An arginine, long and positively charged among smaller polar and hydrophobic neighbours, stands out from one helix of this site on the small ribosomal subunit protein bS20 of Nitrospirota. A nanobody of 119 residues was varied against that mostly helical surface. Every structure and binding effect described here, however plausible, was computed rather than measured.

Target sequence: MPVVHKSTIRRARQSVKRHDRNRATLGALKSLVKKVQAAVAEKKIEDATVSLRQATSALGKAVTKGVMKPNTASRRIARLTLHVNSLSASRS

Starting nanobody: EVQLVESGGGLVKPGGSLRLSCAASGFTLSSYWNFWFRQAPGKEREFVSAINSGGIPSYADSVKGRFTISRDNAKNSLYLQMNSLRAEDTAVYYCVTLIFSRSGARLYWGQGTLVTVSS

Co-folded model of the target and the binder:
Amino acid sequence: MPVVHKSTIRRARQSVKRHDRNRATLGALKSLVKKVQAAVAEKKIEDATVSLRQATSALGKAVTKGVMKPNTASRRIARLTLHVNSLSASRS
Amino acid sequence: EVQLVESGGGLVKPGGSLRLSCAASGFTLSSYWNFWFRQAPGKEREFVSAINSGGIPSYADSVKGRFTISRDNAKNSLYLQMNSLRAEDTAVYYCVTLIFSRSGARLYWGQGTLVTVSS
């Protein structure tokens, strides 16, 4: 009969704390992404580029911390970047 | 002056390989996120691959396992090794860097290099 070890209980508690921090980090990332999108929708290019810098930094940190997969972060940065770039690009 | 110059595009048969190069000047590639984007005729530009300032690579699902991004910091150059090429890979490929300045973030694009995959 396997005995529930104290290290198993401690890992379960640490897993819950890690999950809570990851949820908070992902929530903050969603807010930053929405900020970029809002600035793009309002055609506020300076606000959009500042917000993009913030979002890119946060997504990079999330990858380093293992909260987000590299491919996911890169796809999001690429999409946001294309949206912000469309504000400065002349379309003929 | 910031410049990105791509080279290495050409005509290749399906299943073939090409290696794209991008020489950067006026800034240090490894300080920023570097991308390969592509644009097929009549389509919007799409993400292909990225390498961040920490050297961590990433790929679009459509190219993962076939393409490899790399950066040579000593030569200030970005590369894309493309293997197992398919007709849908036909596009103009752009080297792109996201650079931060006092006014925020800006994308710098190369002129592009054409890759045609055709039998």
């Amino acid at each position: 009969m396997p005995v529930v070890h104290k290290s198993t209980i401690r890992r379960a508690r640490q897993s819950v704390k890690r999950h809570d921090r990851n949820r908070a980090t992902l929530g903050a990332l969603k807010s930053l992404v929405k900020k970029v999108q809002a600035a793009v929708a309002e055609k506020k290019i300076e606000d959009a580029t500042v917000s993009l810098r913030q979002a890119t930094s946060a997504l990079g940190k999330a990858v380093t911390k293992g909260v987000m997969k590299p491919n996911t972060a890169s796809r999001r940065i690429a999409r946001l970047t294309l949206h912000v770039n469309s504000l400065s690009a002349s379309r003929s | 002056e910031v410049q990105l110059v791509e080279s290495g595009g050409g005509l290749v048969k399906p299943g073939g390989s090409l290696r794209l190069s991008c020489a950067a000047s006026g800034f240090t590639l490894s300080s920023y996120w570097n991308f390969w984007f592509r644009q097929a005729p009549g389509k919007e530009r799409e993400f292909v691959s990225a390498i961040n300032s920490g050297g961590i690579p990433s790929y679009a699902d459509s190219v993962k396992g076939r393409f490899t991004i790399s950066r040579d910091n000593a030569k200030n150059s970005l590369y894309l090794q493309m293997n197992s090429l398919r007709a849908e890979d036909t596009a103009v490929y752009y080297c792109v860097t996201l650079i931060f300045s006092r006014s925020g973030a800006r994308l710098y694009w190369g002129q592009g290099t054409l890759v045609t995959v055709s039998s």

Residues are numbered sequentially along each chain, without an antibody numbering scheme. In the starting model, the binder's aromatic W33, F35, F37, F47 and W109 covered a strip running from target S74 through I77 and A78 to L82. In CDR2, S58 formed a hydrogen bond to target S74, and the backbone of Y59 bonded to target N71. CDR3 laid L98, F100, A105 and L107 across target L52, R53, T56, T81 and N85. Each candidate was built on, and compared with, the current lead, initially this starting design.

## Candidate 1: positions 35 and 103

Here F35M/S103D lowered predicted binding. Binder F35 had rested on target I77 and A78, whereas S103 had no lasting contact. The candidate could not be placed reliably on the target. Losing a flat ring from a hydrophobic patch was a plausible cause, but the added negative charge could not be excluded. Neither substitution was kept.

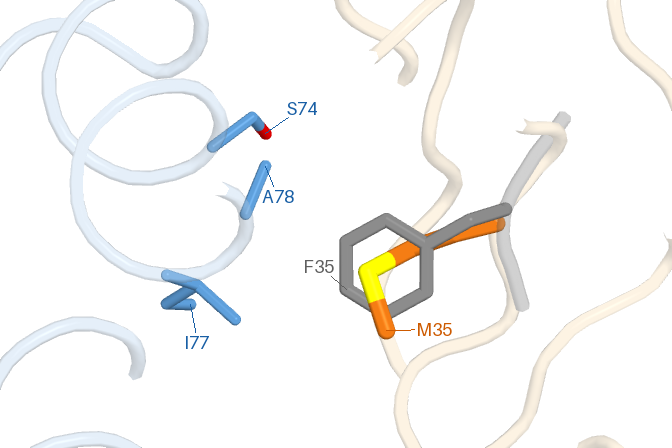
F35M beside target S74, I77 and A78, with the old side chain in gray, the new one in orange and target residues in blue. These views use one predicted model apiece and draw its polar contacts as dashes; some don't hold up in repeat predictions, and the text doesn't count them.

## Candidate 2: position 106

When R106L was introduced, the computed verdict for binding was improvement, and this candidate became the current lead. Neither arginine nor leucine at this CDR3 position touched the target steadily, but binder L98 gained packing against target L52. The benefit was therefore probably indirect, perhaps through a shift in the loop or the removal of positive charge from a binder facing a basic protein.

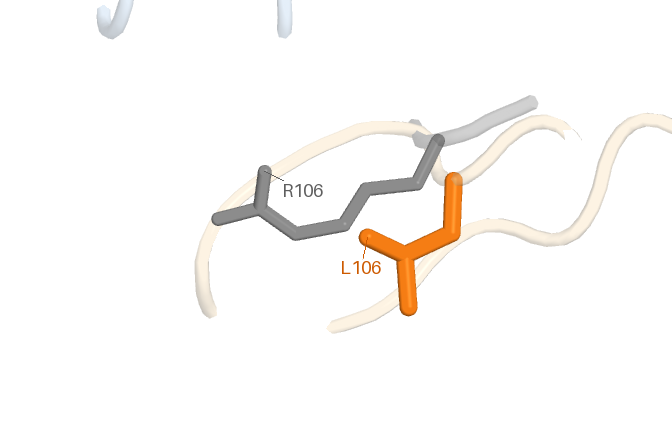
R106L, with no target residue near enough to be drawn.

## Candidate 3: positions 104 and 105

When the binder took on G104S/A105Y, its predicted engagement with the target was impaired. Position 104 traded a glancing contact with target T49 for one with R53. The tyrosine packed against target T49 and L52, which alanine had only grazed, but binder L98 lost its hold on L52. The large ring may have displaced a more useful contact. The pair was dropped.

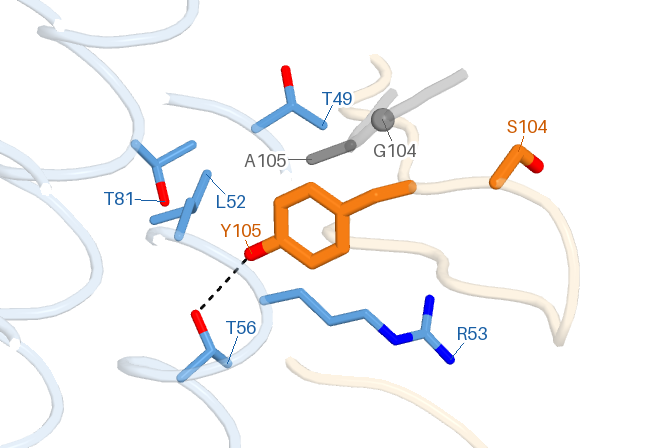
G104S and A105Y with target T49, L52, R53, T56 and T81.

## Candidate 4: positions 50 and 104

With A50L/G104D on the binder, modelled affinity decreased sharply relative to the current lead. Binder A50 had lain just within reach of target S74, and G104 of target T49. No dependable complex emerged, and the pair was discarded. Small residues often mark places with little spare room, so either enlargement might have interfered.

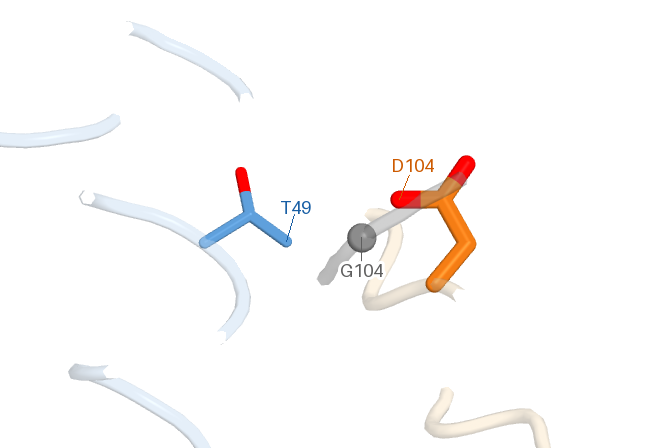
G104D next to target T49.

## Candidate 5: positions 50 and 98

Here A50G/L98F greatly lowered predicted binding and was rejected. Binder A50 had brushed target S74 and L98 had leaned on target L52, but the candidate's own contacts were too uncertain to read. Glycine could have loosened the backbone at CDR2, or phenylalanine could have crowded the base of CDR3; this comparison did not separate them.

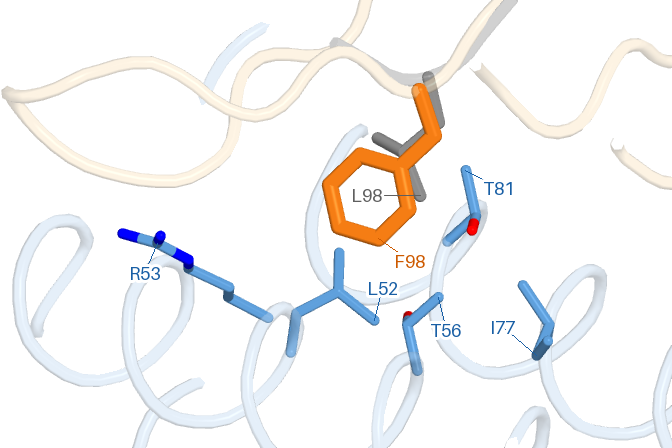
L98F among target L52, R53, T56, I77 and T81.

## Candidate 6: positions 100 and 104

Introducing F100M/G104S brought a predicted improvement in binding, and both substitutions entered the current lead. Binder F100 had covered target L52, R53 and T56; methionine kept R53 and T56 and reached S57 in place of L52. Serine at 104 settled against target T49 and V50, where glycine had only skimmed T49. Binder R102 also gained a backbone hydrogen bond to target R53. A flexible chain and a modest enlargement may have fitted the loop more closely to the helix, although neither could be credited alone.

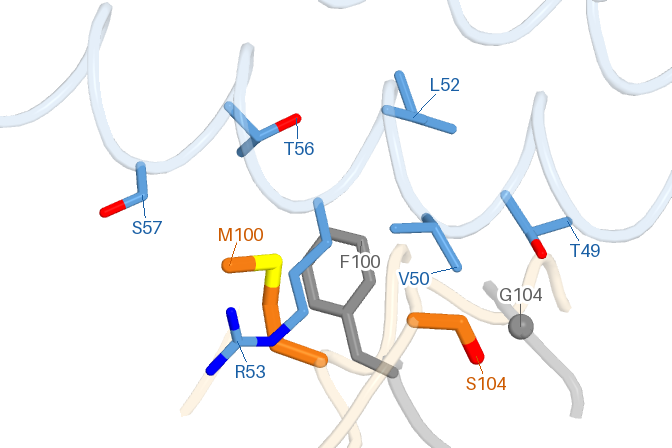
F100M and G104S with target T49, V50, L52, R53, T56 and S57.

## Candidate 7: positions 98 and 100

Once the binder carried L98N/M100H, its modelled engagement was severely impaired. Asparagine retained target L52 but lost T56, and histidine retained target R53 but lost T56 and S57. The backbone hydrogen bonds from binder S101 and R102 to target R53 disappeared, as did the packing of S104 on target T49. Polar groups are costly to bury without partners, which may explain why the loop held less of the helix. The current lead stood.

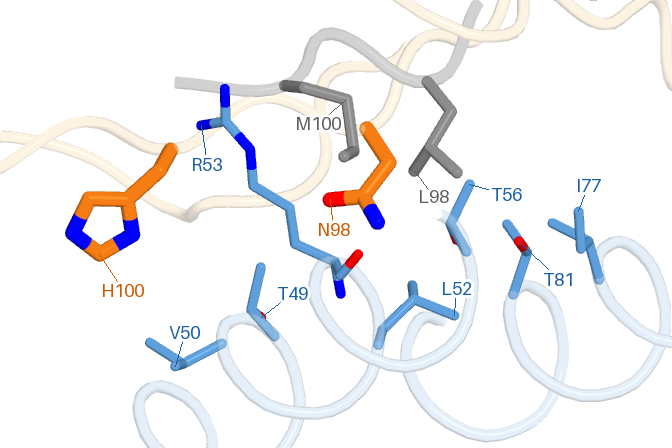
L98N and M100H with target T49, V50, L52, R53, T56, I77 and T81.

## Candidate 8: positions 59 and 105

For Y59T/A105E, computed affinity fell far below that of the current lead, which was retained. The backbone of binder Y59 had bonded to target N71. By this stage A105 sat against target L52 and R53 and shared a backbone-to-backbone hydrogen bond with T49. The candidate had no trustworthy placement. Glutamate may have been too large for that close approach despite the nearby arginine, though the threonine could also have contributed.

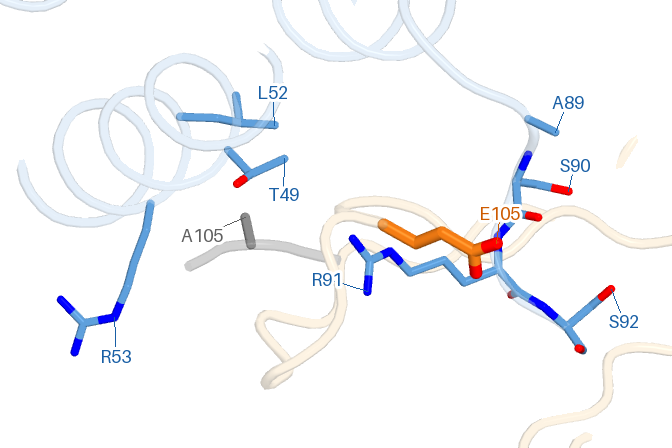
A105E laid onto the earlier design's pose, with target residues including T49, L52, R53 and R91.

## Candidate 9: positions 58 and 98

Here S58H/L98F lowered predicted binding by a large margin. Binder S58 had touched target N71 and made hydrogen bonds to S74 and the backbone of P70, while L98 had rested on target L52 and T56. Both substitutions put rings where smaller side chains had fitted, suggesting crowding, but the new arrangement was too uncertain to confirm it. Neither was carried forward.

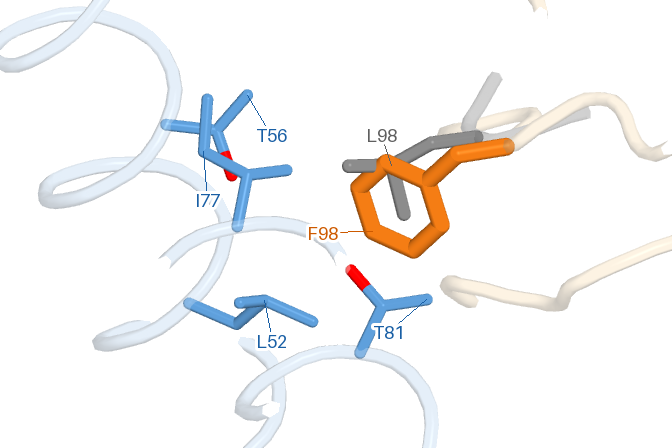
L98F beside target L52, T56, I77 and T81.

## Candidate 10: positions 59 and 103

With Y59A/S103P introduced, the computed verdict was better binding, and the pair joined the current lead. Alanine preserved the hydrogen bond to target N71, which came from the backbone and needed no tyrosine ring. Proline packed against target V50, where serine had only grazed V50 and R53. The backbone bonds from binder S101 and R102 to target R53 were lost. New hydrophobic contact and a stiffer loop may have outweighed that loss, but the share of each substitution remained unknown.

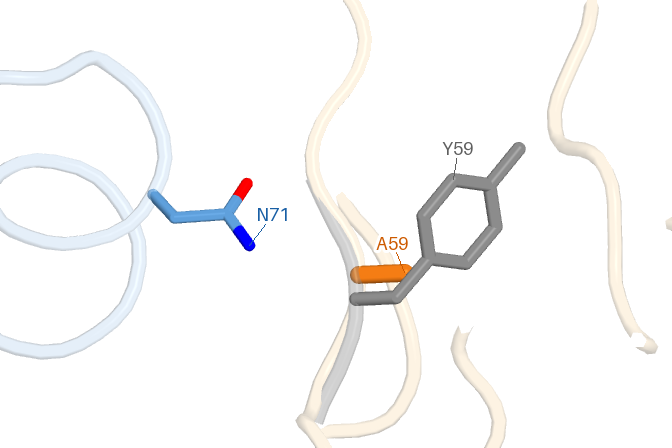
Y59A next to target N71.

## Candidate 11: positions 33 and 102

When the binder took on W33S/R102Q, its expected engagement was greatly impaired, and the pair was set aside. Binder W33 had covered target S74 and I77, while R102 had lain near the like charge of target R53. No reliable bound structure was obtained. Glutamine should have eased that repulsion, so loss of the broad tryptophan ring was the likelier, though unproven, cause.

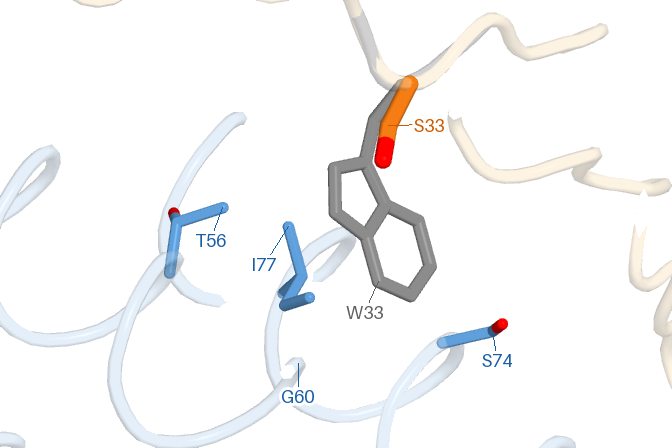
W33S laid onto the earlier design's pose, with target T56, G60, S74 and I77.

## Candidate 12: positions 58 and 101

With S58D/S101D on the binder, predicted affinity decreased steeply relative to the current lead. D58 gained a hydrogen bond to target N71 and a salt bridge with R75, but gave up serine's bond to S74. D101 lost a faint contact with target R53. Elsewhere, binder A59 lost its bond to target N71 and M100 left target R53 and S57, although binder F37 and L106 found new packing. An attractive charge pair apparently could not repay the wider rearrangement, and the candidate was rejected.

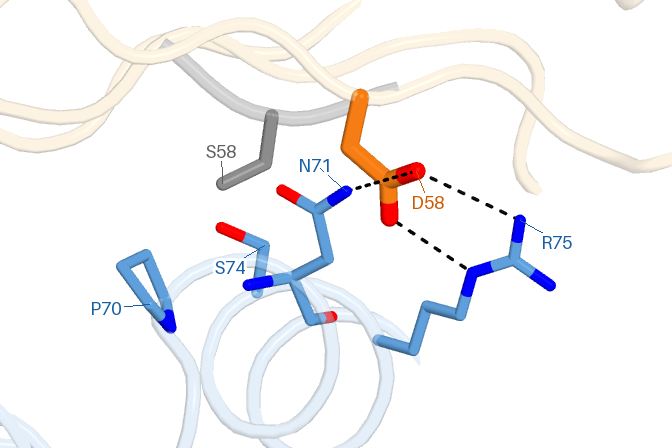
S58D with target P70, N71, S74 and R75.

## Candidate 13: position 107

Here L107N alone strongly lowered modelled binding. Leucine had spanned target T81 and N85, whereas asparagine reached only T81. Binder L98 shifted from target L52 to T81, M100 lost target S57, and P103 lost target V50. The two side chains are similar in size, so leucine's hydrophobic surface probably helped to seat the whole of CDR3. It was retained.

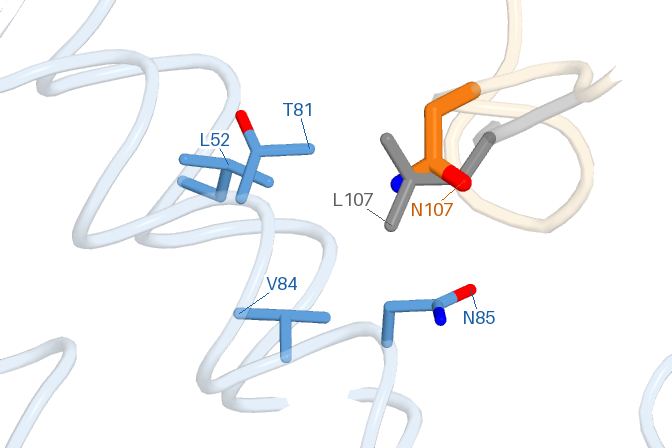
L107N among target L52, T81, V84 and N85.

## Candidate 14: position 105

When A105Q was introduced, the predicted verdict for binding was impairment. Glutamine made no lasting contact, forfeiting alanine's backbone bond with target T49 and its packing on L52 and R53. Binder L98, P103 and S104 also lost contacts. New backbone bonds from M100 and R102 to target R53, and packing of L106 on target L52, did not compensate. This position seemed to need a side chain small enough to let the backbones meet, and alanine stayed.

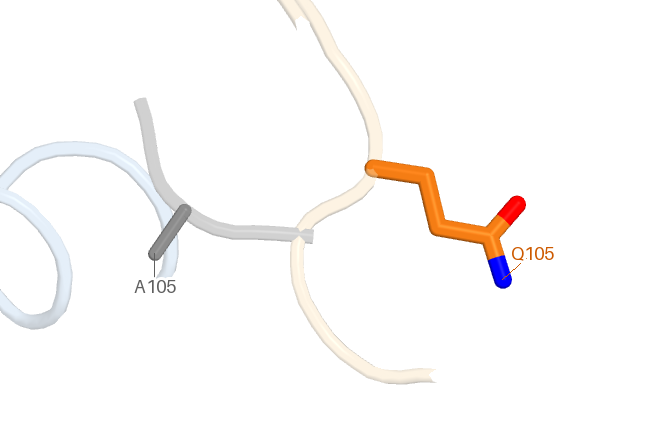
A105Q with the old binder laid onto the new pose and no target residue close enough to be drawn.

## Candidate 15: position 101

When the binder took on S101K, its computed engagement was roughly preserved. Lysine, like serine, only brushed target R53, while binder S104 gained a hydrogen bond to target T49 and lost packing on V50. The side chain at 101 probably faced mostly solvent, where extra length cost little. With no clear gain, the current lead was unchanged.

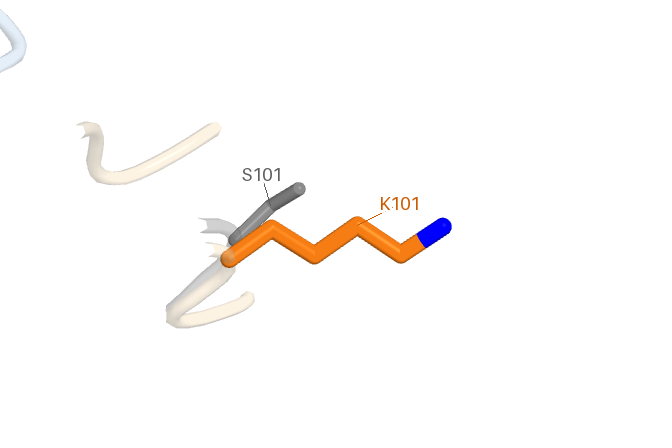
S101K, with no target residue within drawing range.

## Candidate 16: position 100

For M100S, predicted affinity decreased relative to the current lead. Methionine had stretched across target R53, T56 and S57, but serine scarcely reached R53, and binder P103 also came away from target V50. This single substitution suggested that a long, nonpolar side chain was useful here, and methionine was kept.

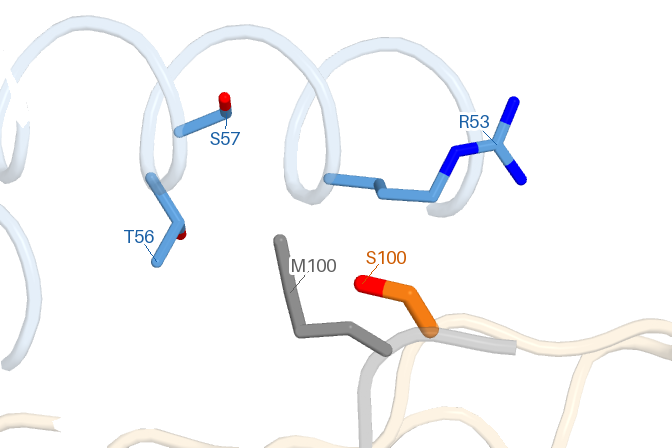
M100S beside target R53, T56 and S57.

## Candidate 17: positions 103 and 104

Here P103F/S104E lowered computed binding sharply. Binder P103 had fitted against target V50, and S104 against T49 and V50. Although larger, phenylalanine merely grazed V50 and glutamate T49. The tip of the loop appeared to favor compact residues, but the loss of proline's rigidity and the added charge could not be told apart from size. Both substitutions were dropped.

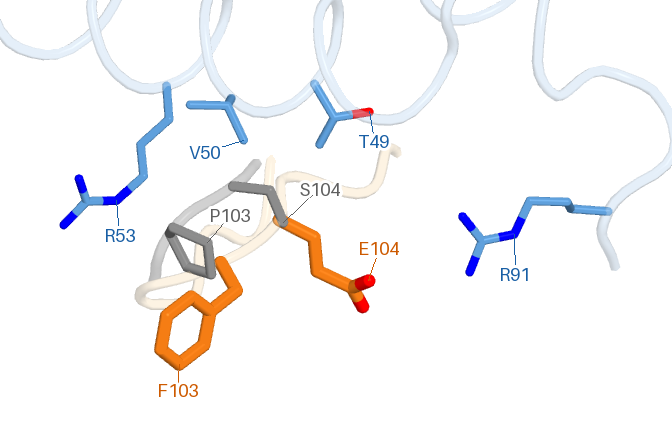
P103F and S104E with target T49, V50, R53 and R91.

## Candidate 18: position 98

Introducing L98F by itself brought a severe impairment of predicted binding, so leucine remained. It had packed against target L52 and T56, and with phenylalanine no credible complex was found. This substitution could thus have been enough to account for candidates 5 and 9, without clearing its partners there. Since the asparagine candidate had also fared badly, the position probably required both hydrophobicity and a leucine-like shape.

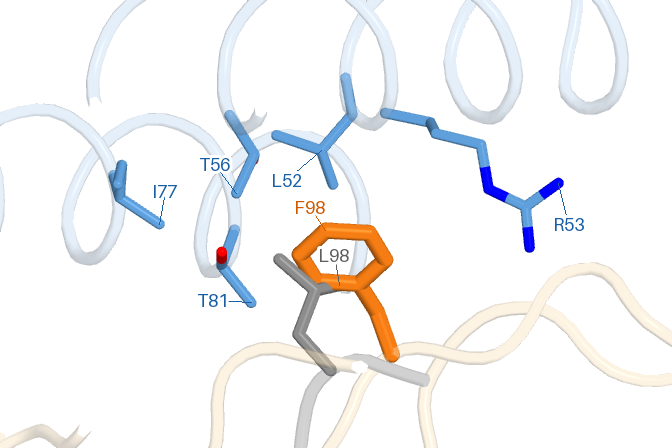
L98F with target L52, R53, T56, I77 and T81.

## Candidate 19: position 57

With P57T, the binder's modelled engagement was essentially preserved. Proline and threonine alike made only slight contact with target N71, and binder L107 gained packing on target L52 without evident benefit. This CDR2 position appeared peripheral, and the substitution was not adopted.

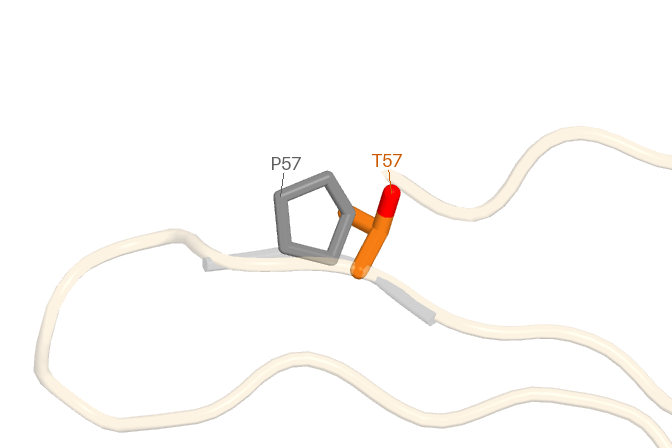
P57T, with no target residue close enough to be shown.

## The resulting design and the site's preferences

The best design overall was candidate 10, carrying Y59A/F100M/S103P/G104S/R106L. Its predicted binding was far better than that of the starting nanobody, although confidence in its modelled interface was only moderate.

Final sequence: EVQLVESGGGLVKPGGSLRLSCAASGFTLSSYWNFWFRQAPGKEREFVSAINSGGIPSAADSVKGRFTISRDNAKNSLYLQMNSLRAEDTAVYYCVTLIMSRPSALLYWGQGTLVTVSS

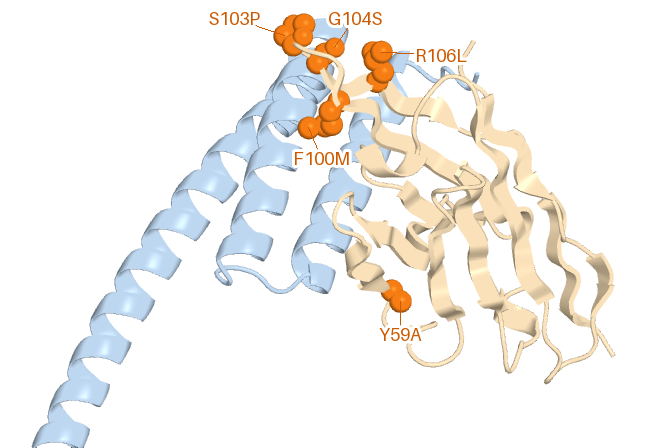
The whole final complex, with the target in pale blue, the binder in pale orange and the side chains that differ from the start as orange spheres.

The predictions favored a binder that covered target S74 to L82 with aromatic side chains at 33, 35, 37, 47 and 109, though only the first two were varied, and never alone. Beside them, the preferred arrangement had a small hydroxyl at binder 58 bonding to target S74, and the backbone of 59 bonding to target N71, for which alanine sufficed.

In CDR3, the clearest preferences were leucine at 98 against target L52 and T56, methionine at 100 along target R53, T56 and S57, alanine at 105 close to target T49, and leucine at 107 over target T81 and N85. Compact proline and serine at 103 and 104 suited target T49 and V50, and leucine outperformed arginine at 106 without steady contact. Binder positions 57 and 101 tolerated threonine and lysine, respectively.

The predictions disfavored an aromatic ring at binder 98, bulk at 105, and polar replacements at 100 and 107. Every candidate that added an acidic residue also fell behind, despite the target's arginines, although each carried a second substitution. In these models the target chiefly rewarded hydrophobic side chains sized to fit its helices, with small residues wherever the two chains came close.